Nanobody design against the RimM PRC barrel domain

A tryptophan, the last residue of the target chain, was the most distinctive feature of this site on the PRC barrel domain of ribosome maturation factor RimM from Hyphomonas neptunium. All structures and binding verdicts here came from computation, not experiment.

Target sequence: EDEFYFEDLIGMPVYTVGEEPEARVRAVQNFGSGDLLEIEIPGAPATIYVPLTRADVPVIDMAAHRIVIPELSLW

Starting nanobody: QVQLVESGGGLVQAGDSLRLSCAASGRTSRILNMGWFRQAPGKERERVASIDILNGYTDYADSVKGRFTISRDNAKRTLYLQMNTLKPEDTAVYYCAARASLTEKYWGQGTQVTVSS

Structure prediction before any mutation:
Amino acid sequence: EDEFYFEDLIGMPVYTVGEEPEARVRAVQNFGSGDLLEIEIPGAPATIYVPLTRADVPVIDMAAHRIVIPELSLW
Amino acid sequence: QVQLVESGGGLVQAGDSLRLSCAASGRTSRILNMGWFRQAPGKERERVASIDILNGYTDYADSVKGRFTISRDNAKRTLYLQMNTLKPEDTAVYYCAARASLTEKYWGQGTQVTVSS
């Protein structure tokens, strides 16, 4: 497992099921209940927060410059 | 482990207002988004309104924009839905929902709202 700093996640492209990124990491934040990725989706009026856990973010590939979140929809 | 309990439903006439409440208890510190959903007989459950807990962004279904307002009281851990200018088409069971992650969701038992013409 490669080590990385949370700052290295900022700006990384986020993929769901296709070959094109659908979002990007705007920031990594923690408001007291664990680390969150703040995700910026093009065209959306607001960012969303996703817990930085294997359940929500199953793939973080620093070498490939790729984060996978299989479903970005909140509801 | 989050419990959601809705209240405030009832029978009202078209044009009336009604305010729904949702009391949240348990491990609520991880909740990132909350919302109201409704389901009429024979129809699929639909989103009515939602609010992001961290940035306050609210979103509404087109059918309720301008009539319904979602809000919350952080100190009381309570989510509200103010429903103005109610129509018979708003008749449904209304559900409070919360999510702590993309995969962790909680639902209340629902409260009936019936709007007579």

Numbering runs sequentially along each chain, without an antibody scheme. The starting nanobody surrounded target Trp75 with Asn33, Phe37, Ala97, Arg99 and Lys105, while its Leu32 lay against target Leu36, Tyr49 and Pro51. Each step made replacements in the template, meaning the best nanobody so far, and was compared with it.

Step 1. D52Y, L54I and R99Y replaced an aspartate grazing target Thr47 and Tyr49, a leucine against target Phe31 and Tyr49, and an arginine on target Trp75. Predicted affinity fell sharply, and the template stayed. No reliable complex emerged, so the cause was unclear, although two new aromatic rings may have crowded the interface.

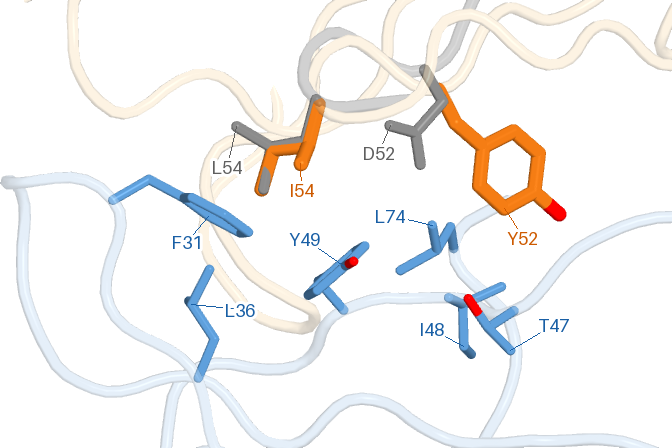
L54I and D52Y near target Phe31, Thr47 and Tyr49, with old side chains gray, new ones orange and target residues blue. These views use one predicted model apiece and draw its polar contacts as dashes; the text goes by what most predictions agree on, which may be fewer bonds.

Step 2. D52H and L54R changed the same CDR2 pair, and A97R replaced a CDR3 alanine against target Trp75. The combination was computed to be highly unfavorable and was dropped. Its placement was uncertain. Long, charged arginines may have been poor substitutes for nonpolar residues facing aromatic rings.

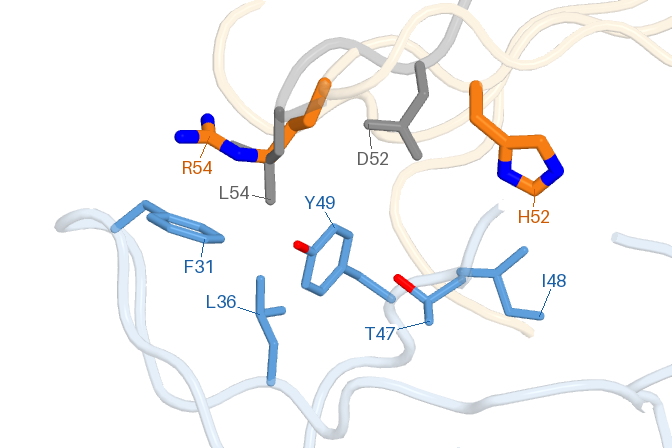
L54R and D52H beside target Phe31, Thr47 and Tyr49.

Step 3. S50G removed a CDR2 side chain that brushed target Trp75. L102D replaced a CDR3 leucine that contacted target Val50 and Asp56 and hydrogen-bonded to the latter through its backbone. Predicted affinity was much lower, so neither was kept. No dependable pose was found, but repulsion between the new aspartate and target Asp56 and Glu71 was plausible.

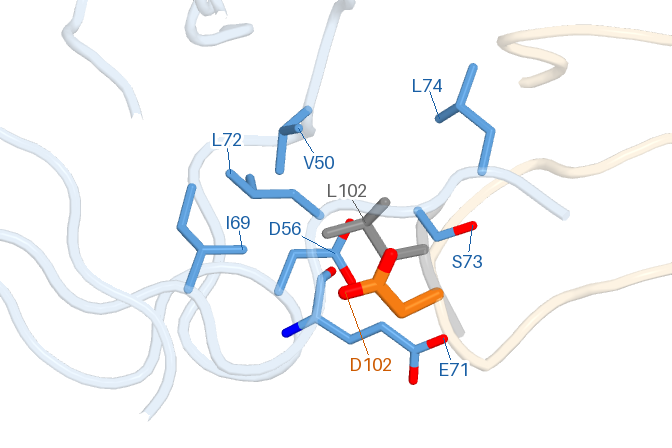
L102D overlaid on the template's pose, near target Val50, Asp56 and Glu71.

Step 4. R30L changed a CDR1 arginine just reaching target Ser33, and L102F replaced the leucine on target Val50 and Asp56. The pair was predicted to weaken binding and was discarded. The phenylalanine reached target Ile48, Val50, Ile69, Glu71 and Leu72. New backbone hydrogen bonds formed elsewhere, but those from binder Ser29 to target Ser33 and binder Asn33 to target Trp75 disappeared. The larger ring may have shifted the nanobody at CDR1's expense.

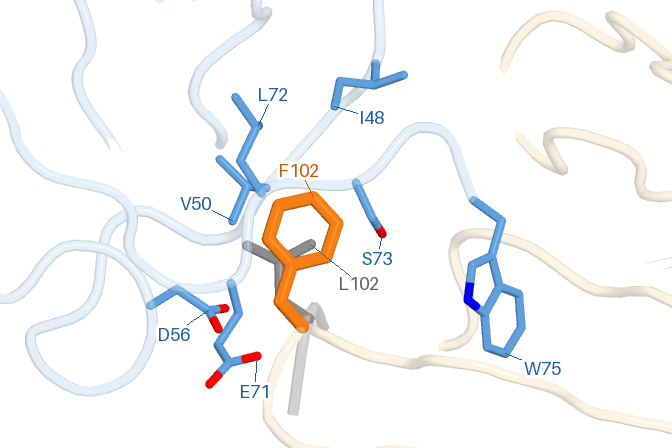
L102F among target Ile48, Val50, Asp56, Glu71 and Leu72.

Step 5. Y57K replaced the CDR2 tyrosine lying on target Pro45 and Ala46, and R99V shortened the arginine on target Trp75. Predicted affinity dropped steeply, leaving the template in place. The complex could not be modelled reliably. Each replacement plausibly removed a flat surface useful for packing.

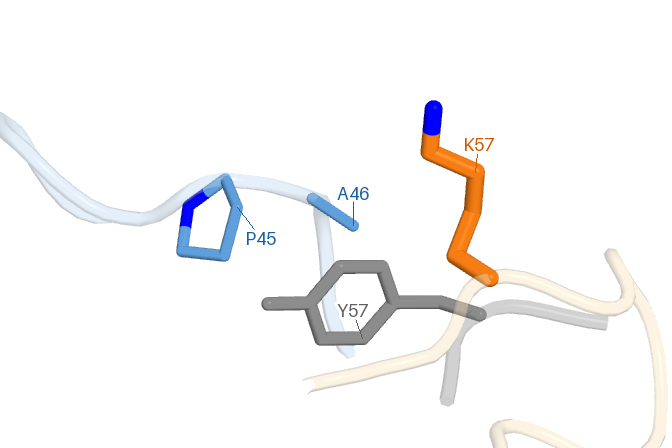
Y57K next to target Pro45 and Ala46.

Step 6. D52R reversed a charge at the edge of target Thr47 and Tyr49, while S101R replaced a CDR3 serine against target Pro51. Together they were computed to be strongly unfavorable and were rejected. No convincing pose resulted, perhaps because these positions lacked room for arginine.

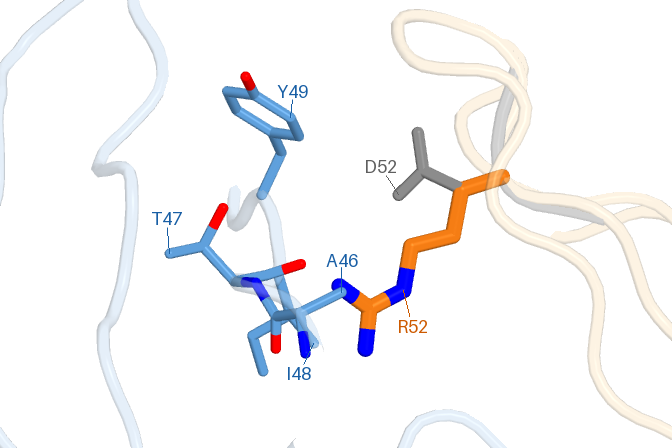
D52R overlaid on the template's pose, beside target Thr47 and Tyr49.

Step 7. S29L changed the CDR1 serine whose backbone hydrogen-bonded to target Ser33, and L54D replaced the leucine on target Phe31 and Tyr49. Predicted affinity was far lower, and the template stood. The binding geometry was unresolved, but burying a carboxylate against two aromatic rings would likely be costly.

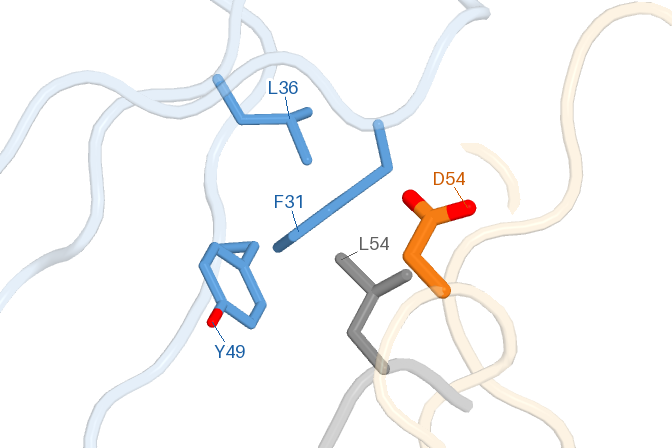
L54D facing target Phe31, Leu36 and Tyr49.

Step 8. D52N neutralized the aspartate skimming target Thr47 and Tyr49, and L102T replaced the leucine on target Val50 and Asp56. Predicted affinity was essentially unchanged, so the template was retained. The threonine kept the backbone bond to target Asp56, added another hydrogen bond to it and touched target Glu71, which also gained a salt bridge with binder Lys105. Losing the Val50 contact and binder Asn33's bond to target Trp75 may have offset these gains.

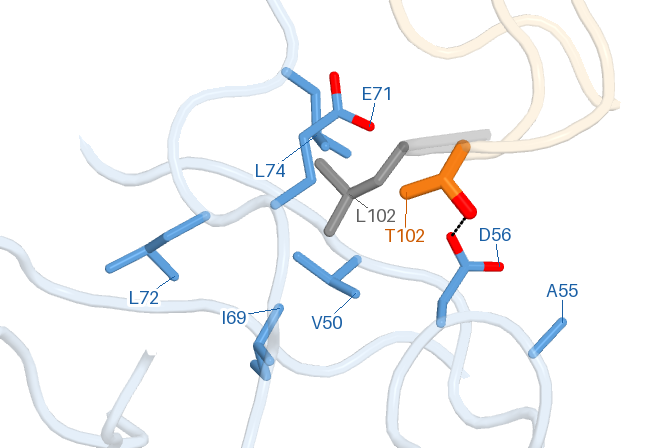
L102T near target Val50, Asp56 and Glu71.

Step 9. L54P, T103R and K105V replaced the leucine on target Phe31 and Tyr49, a CDR3 threonine hydrogen-bonded to target Asp56, and a lysine on target Trp75. They were predicted to weaken binding greatly and were set aside. With no trustworthy pose, the cause stayed open, though proline may have distorted CDR2.

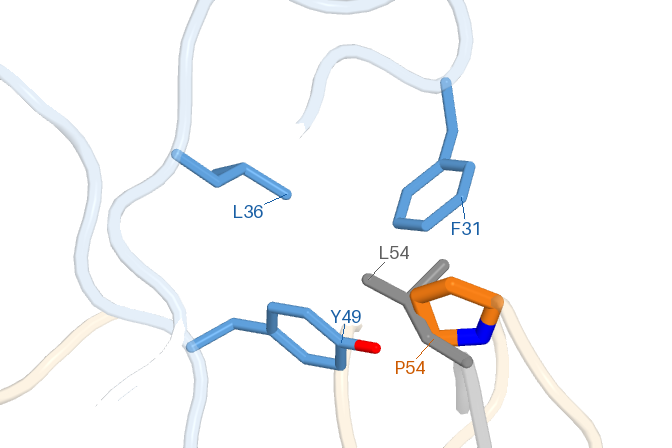
L54P beside target Phe31, Leu36 and Tyr49.

Step 10. S50R and D52E lengthened two CDR2 residues, the first marginally touching target Trp75 and the second target Thr47 and Tyr49. Predicted affinity fell, and neither was adopted. The arginine only grazed target Leu74 and Trp75, and the glutamate only target Ile48. Binder Arg47 gained a hydrogen bond to target Trp75's backbone while binder Asn33 lost its bond to that residue. The extra length apparently bought little packing.

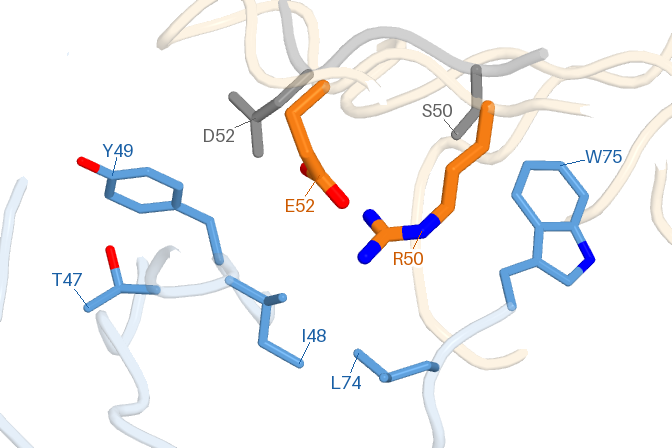
S50R and D52E near target Ile48, Tyr49, Leu74 and Trp75.

Step 11. A97Q, A98V and R99L rewrote a CDR3 stretch whose outer residues rested on target Trp75 and whose middle one scarcely reached it. This set was computed to be very unfavorable, and the template remained. No credible complex formed, possibly because the space around the indole ring had been reshaped.

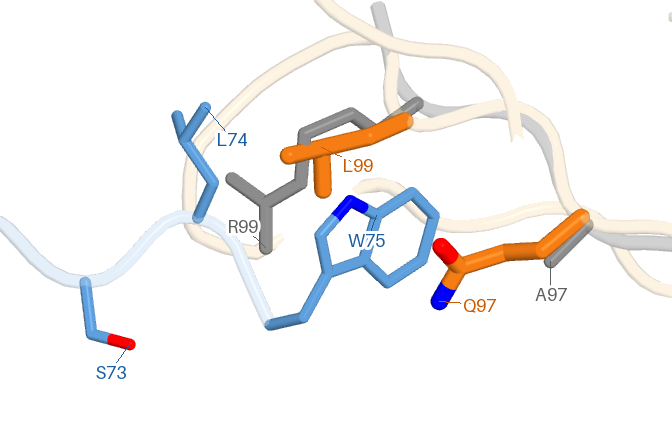
R99L and A97Q overlaid on the template's pose, by target Leu74 and Trp75.

Step 12. L32V, Y57D and L102I changed the leucine on target Leu36, Tyr49 and Pro51, the tyrosine on target Pro45 and Ala46, and the leucine on target Val50 and Asp56. Predicted affinity plunged, and the variant was abandoned. Its pose was indeterminate. Shrinking binder residues 32 and 57 may have removed too much nonpolar surface.

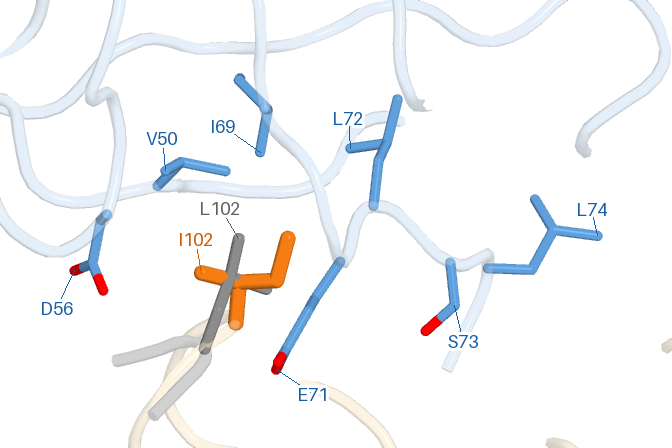
L102I near target Val50, Asp56, Ile69 and Glu71.

Step 13. Y57H put a smaller ring in place of the tyrosine on target Pro45 and Ala46, and A98P replaced an alanine at the fringe of target Trp75. Predicted affinity was much lower, so the template held. No reliable placement was obtained. Weaker ring packing or a proline-strained CDR3 backbone could have been responsible.

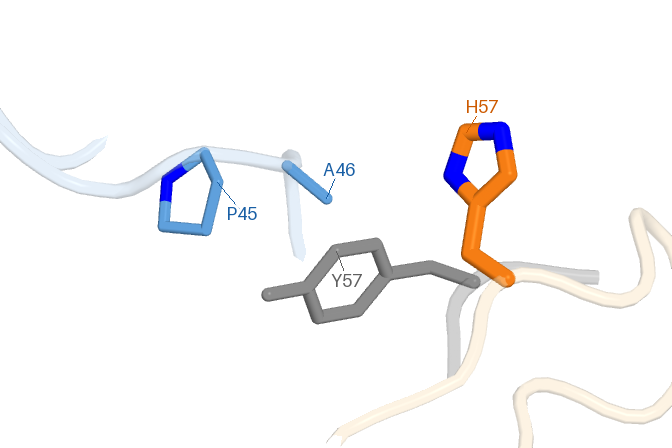
Y57H overlaid on the template's pose, against target Pro45 and Ala46.

Step 14. N55L replaced a CDR2 asparagine lightly touching target Ala46, Thr47 and Tyr49. A98L enlarged the alanine near target Trp75, and L102T again replaced the leucine on target Val50 and Asp56. The trio was predicted to weaken binding severely and was not kept. The pose was uncertain, but the threonine's tolerance in step 8 pointed toward the new leucines.

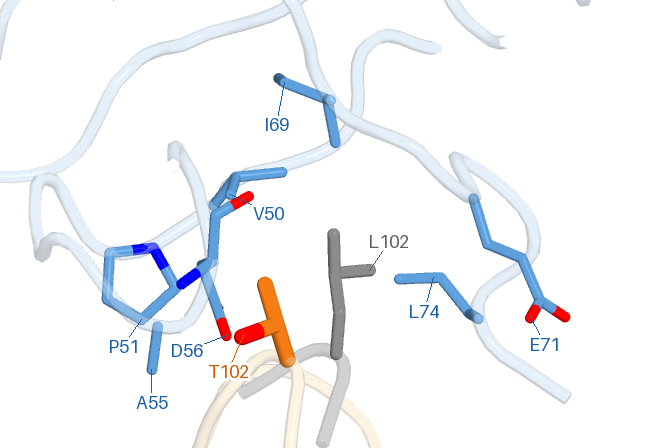
L102T overlaid on the template's pose, near target Val50, Asp56 and Glu71.

Step 15. L54P and K105V again replaced the leucine on target Phe31 and Tyr49 and the lysine on target Trp75. Predicted affinity fell heavily, with no change of template. Once more no dependable complex appeared. This pair therefore sufficed for a loss like that of step 9 without T103R, though its members remained unseparated.

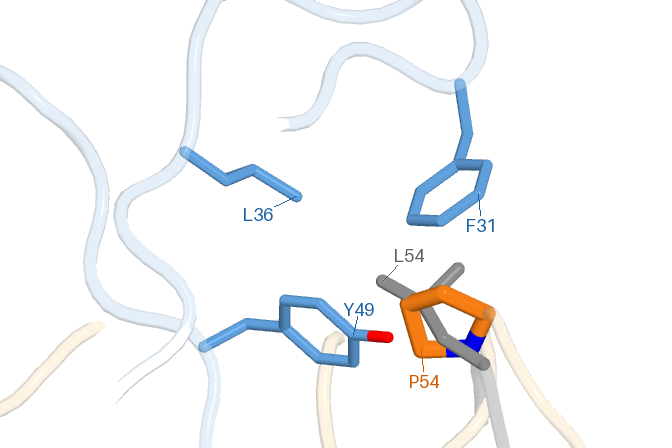
L54P near target Phe31, Leu36 and Tyr49.

Step 16. S29D changed the serine whose backbone bonded to target Ser33, and T103Y replaced the threonine bonded to target Asp56. Predicted affinity rose, and this variant became the template. The aspartate preserved the backbone bond and added another hydrogen bond to target Ser33. The tyrosine traded the threonine's bond for packing on target Ala55 and Asp56, while binder Lys105 bonded to target Leu74's backbone. Either replacement could have helped by securing a loop at the site's edge.

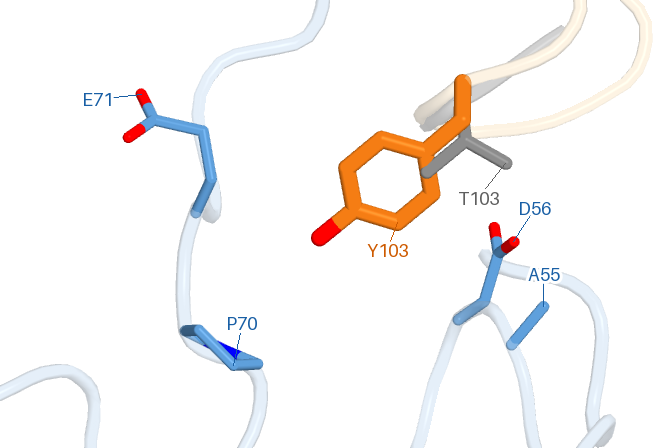
T103Y beside target Ala55, Asp56, Pro70 and Glu71.

Step 17. M34L changed a CDR1 methionine barely reaching target Trp75. L54V and L102I replaced the leucines on target Phe31 and Tyr49 and on target Val50 and Asp56. The set was computed to be favorable and was carried forward. The new leucine remained peripheral, the valine kept both aromatic contacts, and binder Asn55 settled on target Tyr49. The isoleucine retained the backbone bond and packed on target Asp56 and Glu71. Binder Asn33 and Lys105 lost their hydrogen bonds to target Trp75 and Leu74, and binder Tyr103 left target Asp56. A closer overall fit may have compensated. L102I had also appeared in step 12, so it was unlikely to explain that loss alone.

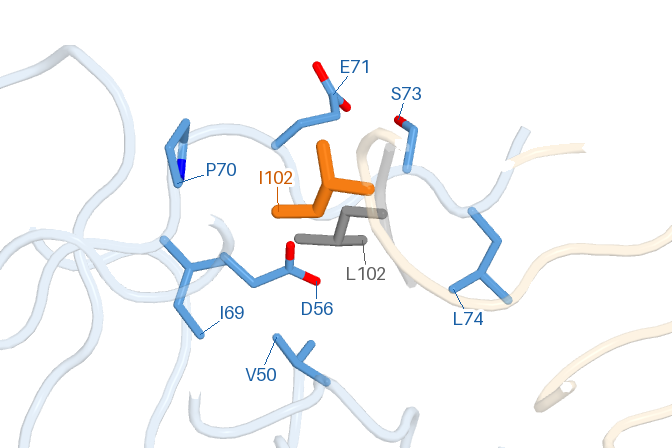
L102I among target Val50, Asp56, Ile69 and Glu71.

Step 18. A100L and S101G changed adjacent CDR3 residues, the alanine skimming target Pro51 and the serine resting on it. Predicted affinity was higher, and both entered the template. Neither new residue made more than glancing contact, but binder Asn33 now packed on target Leu74 and binder Lys105 on target Trp75. Direct contacts did not explain the gain, though glycine may have let the loop settle.

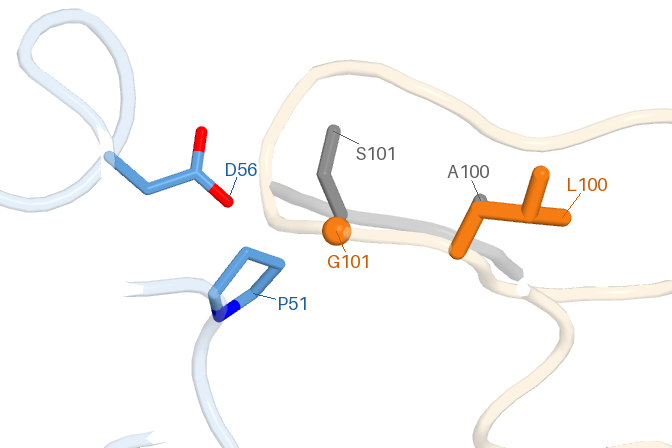
S101G and A100L near target Pro51 and Asp56.

The best design overall came from step 18 and carried S29D, M34L, L54V, A100L, S101G, L102I and T103Y. Its interface was modelled with confidence, and its predicted affinity was far higher than at the start.

Final nanobody: QVQLVESGGGLVQAGDSLRLSCAASGRTDRILNLGWFRQAPGKERERVASIDIVNGYTDYADSVKGRFTISRDNAKRTLYLQMNTLKPEDTAVYYCAARLGIYEKYWGQGTQVTVSS

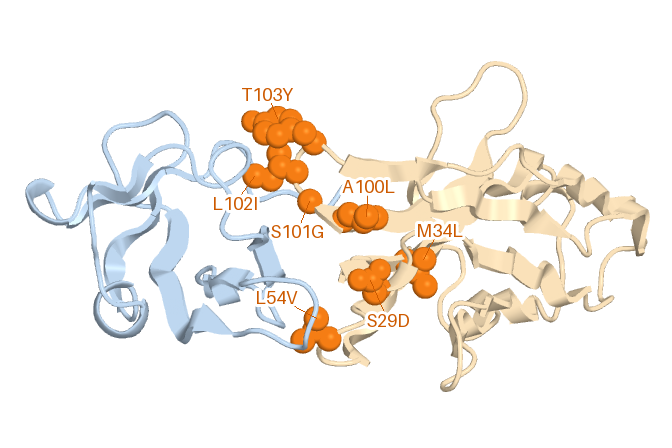
The final complex, with the target pale blue, the binder pale orange and side chains differing from the start shown as orange spheres.

The predictions favored enclosing target Trp75 with binder Asn33, Phe37, a small Ala97 and the long side chains of Arg99 and Lys105, with Arg99 also hydrogen-bonding to the backbone of target Tyr49 and Leu74. Around target Phe31, Leu36, Tyr49 and Pro51 they favored aliphatic residues, Leu32 and Val54, flanked by the binder's short polar Asp52 and Asn55. Binder Tyr57 supplied a ring for target Pro45 and Ala46. Near target Asp56, the preferred arrangement was a medium-sized, uncharged residue 102 holding its backbone hydrogen bond, between binder Gly101 and Tyr103. Binder Asp29 provided a polar partner for target Ser33.

The predictions disfavored variants with bulkier residues at binder positions 52, 97 or 98, charge or proline at 54, aspartate or phenylalanine at 102, or the loss of Tyr57, Arg99 or Lys105. Because every replacement was tested alongside others, these preferences remained inferences from combinations.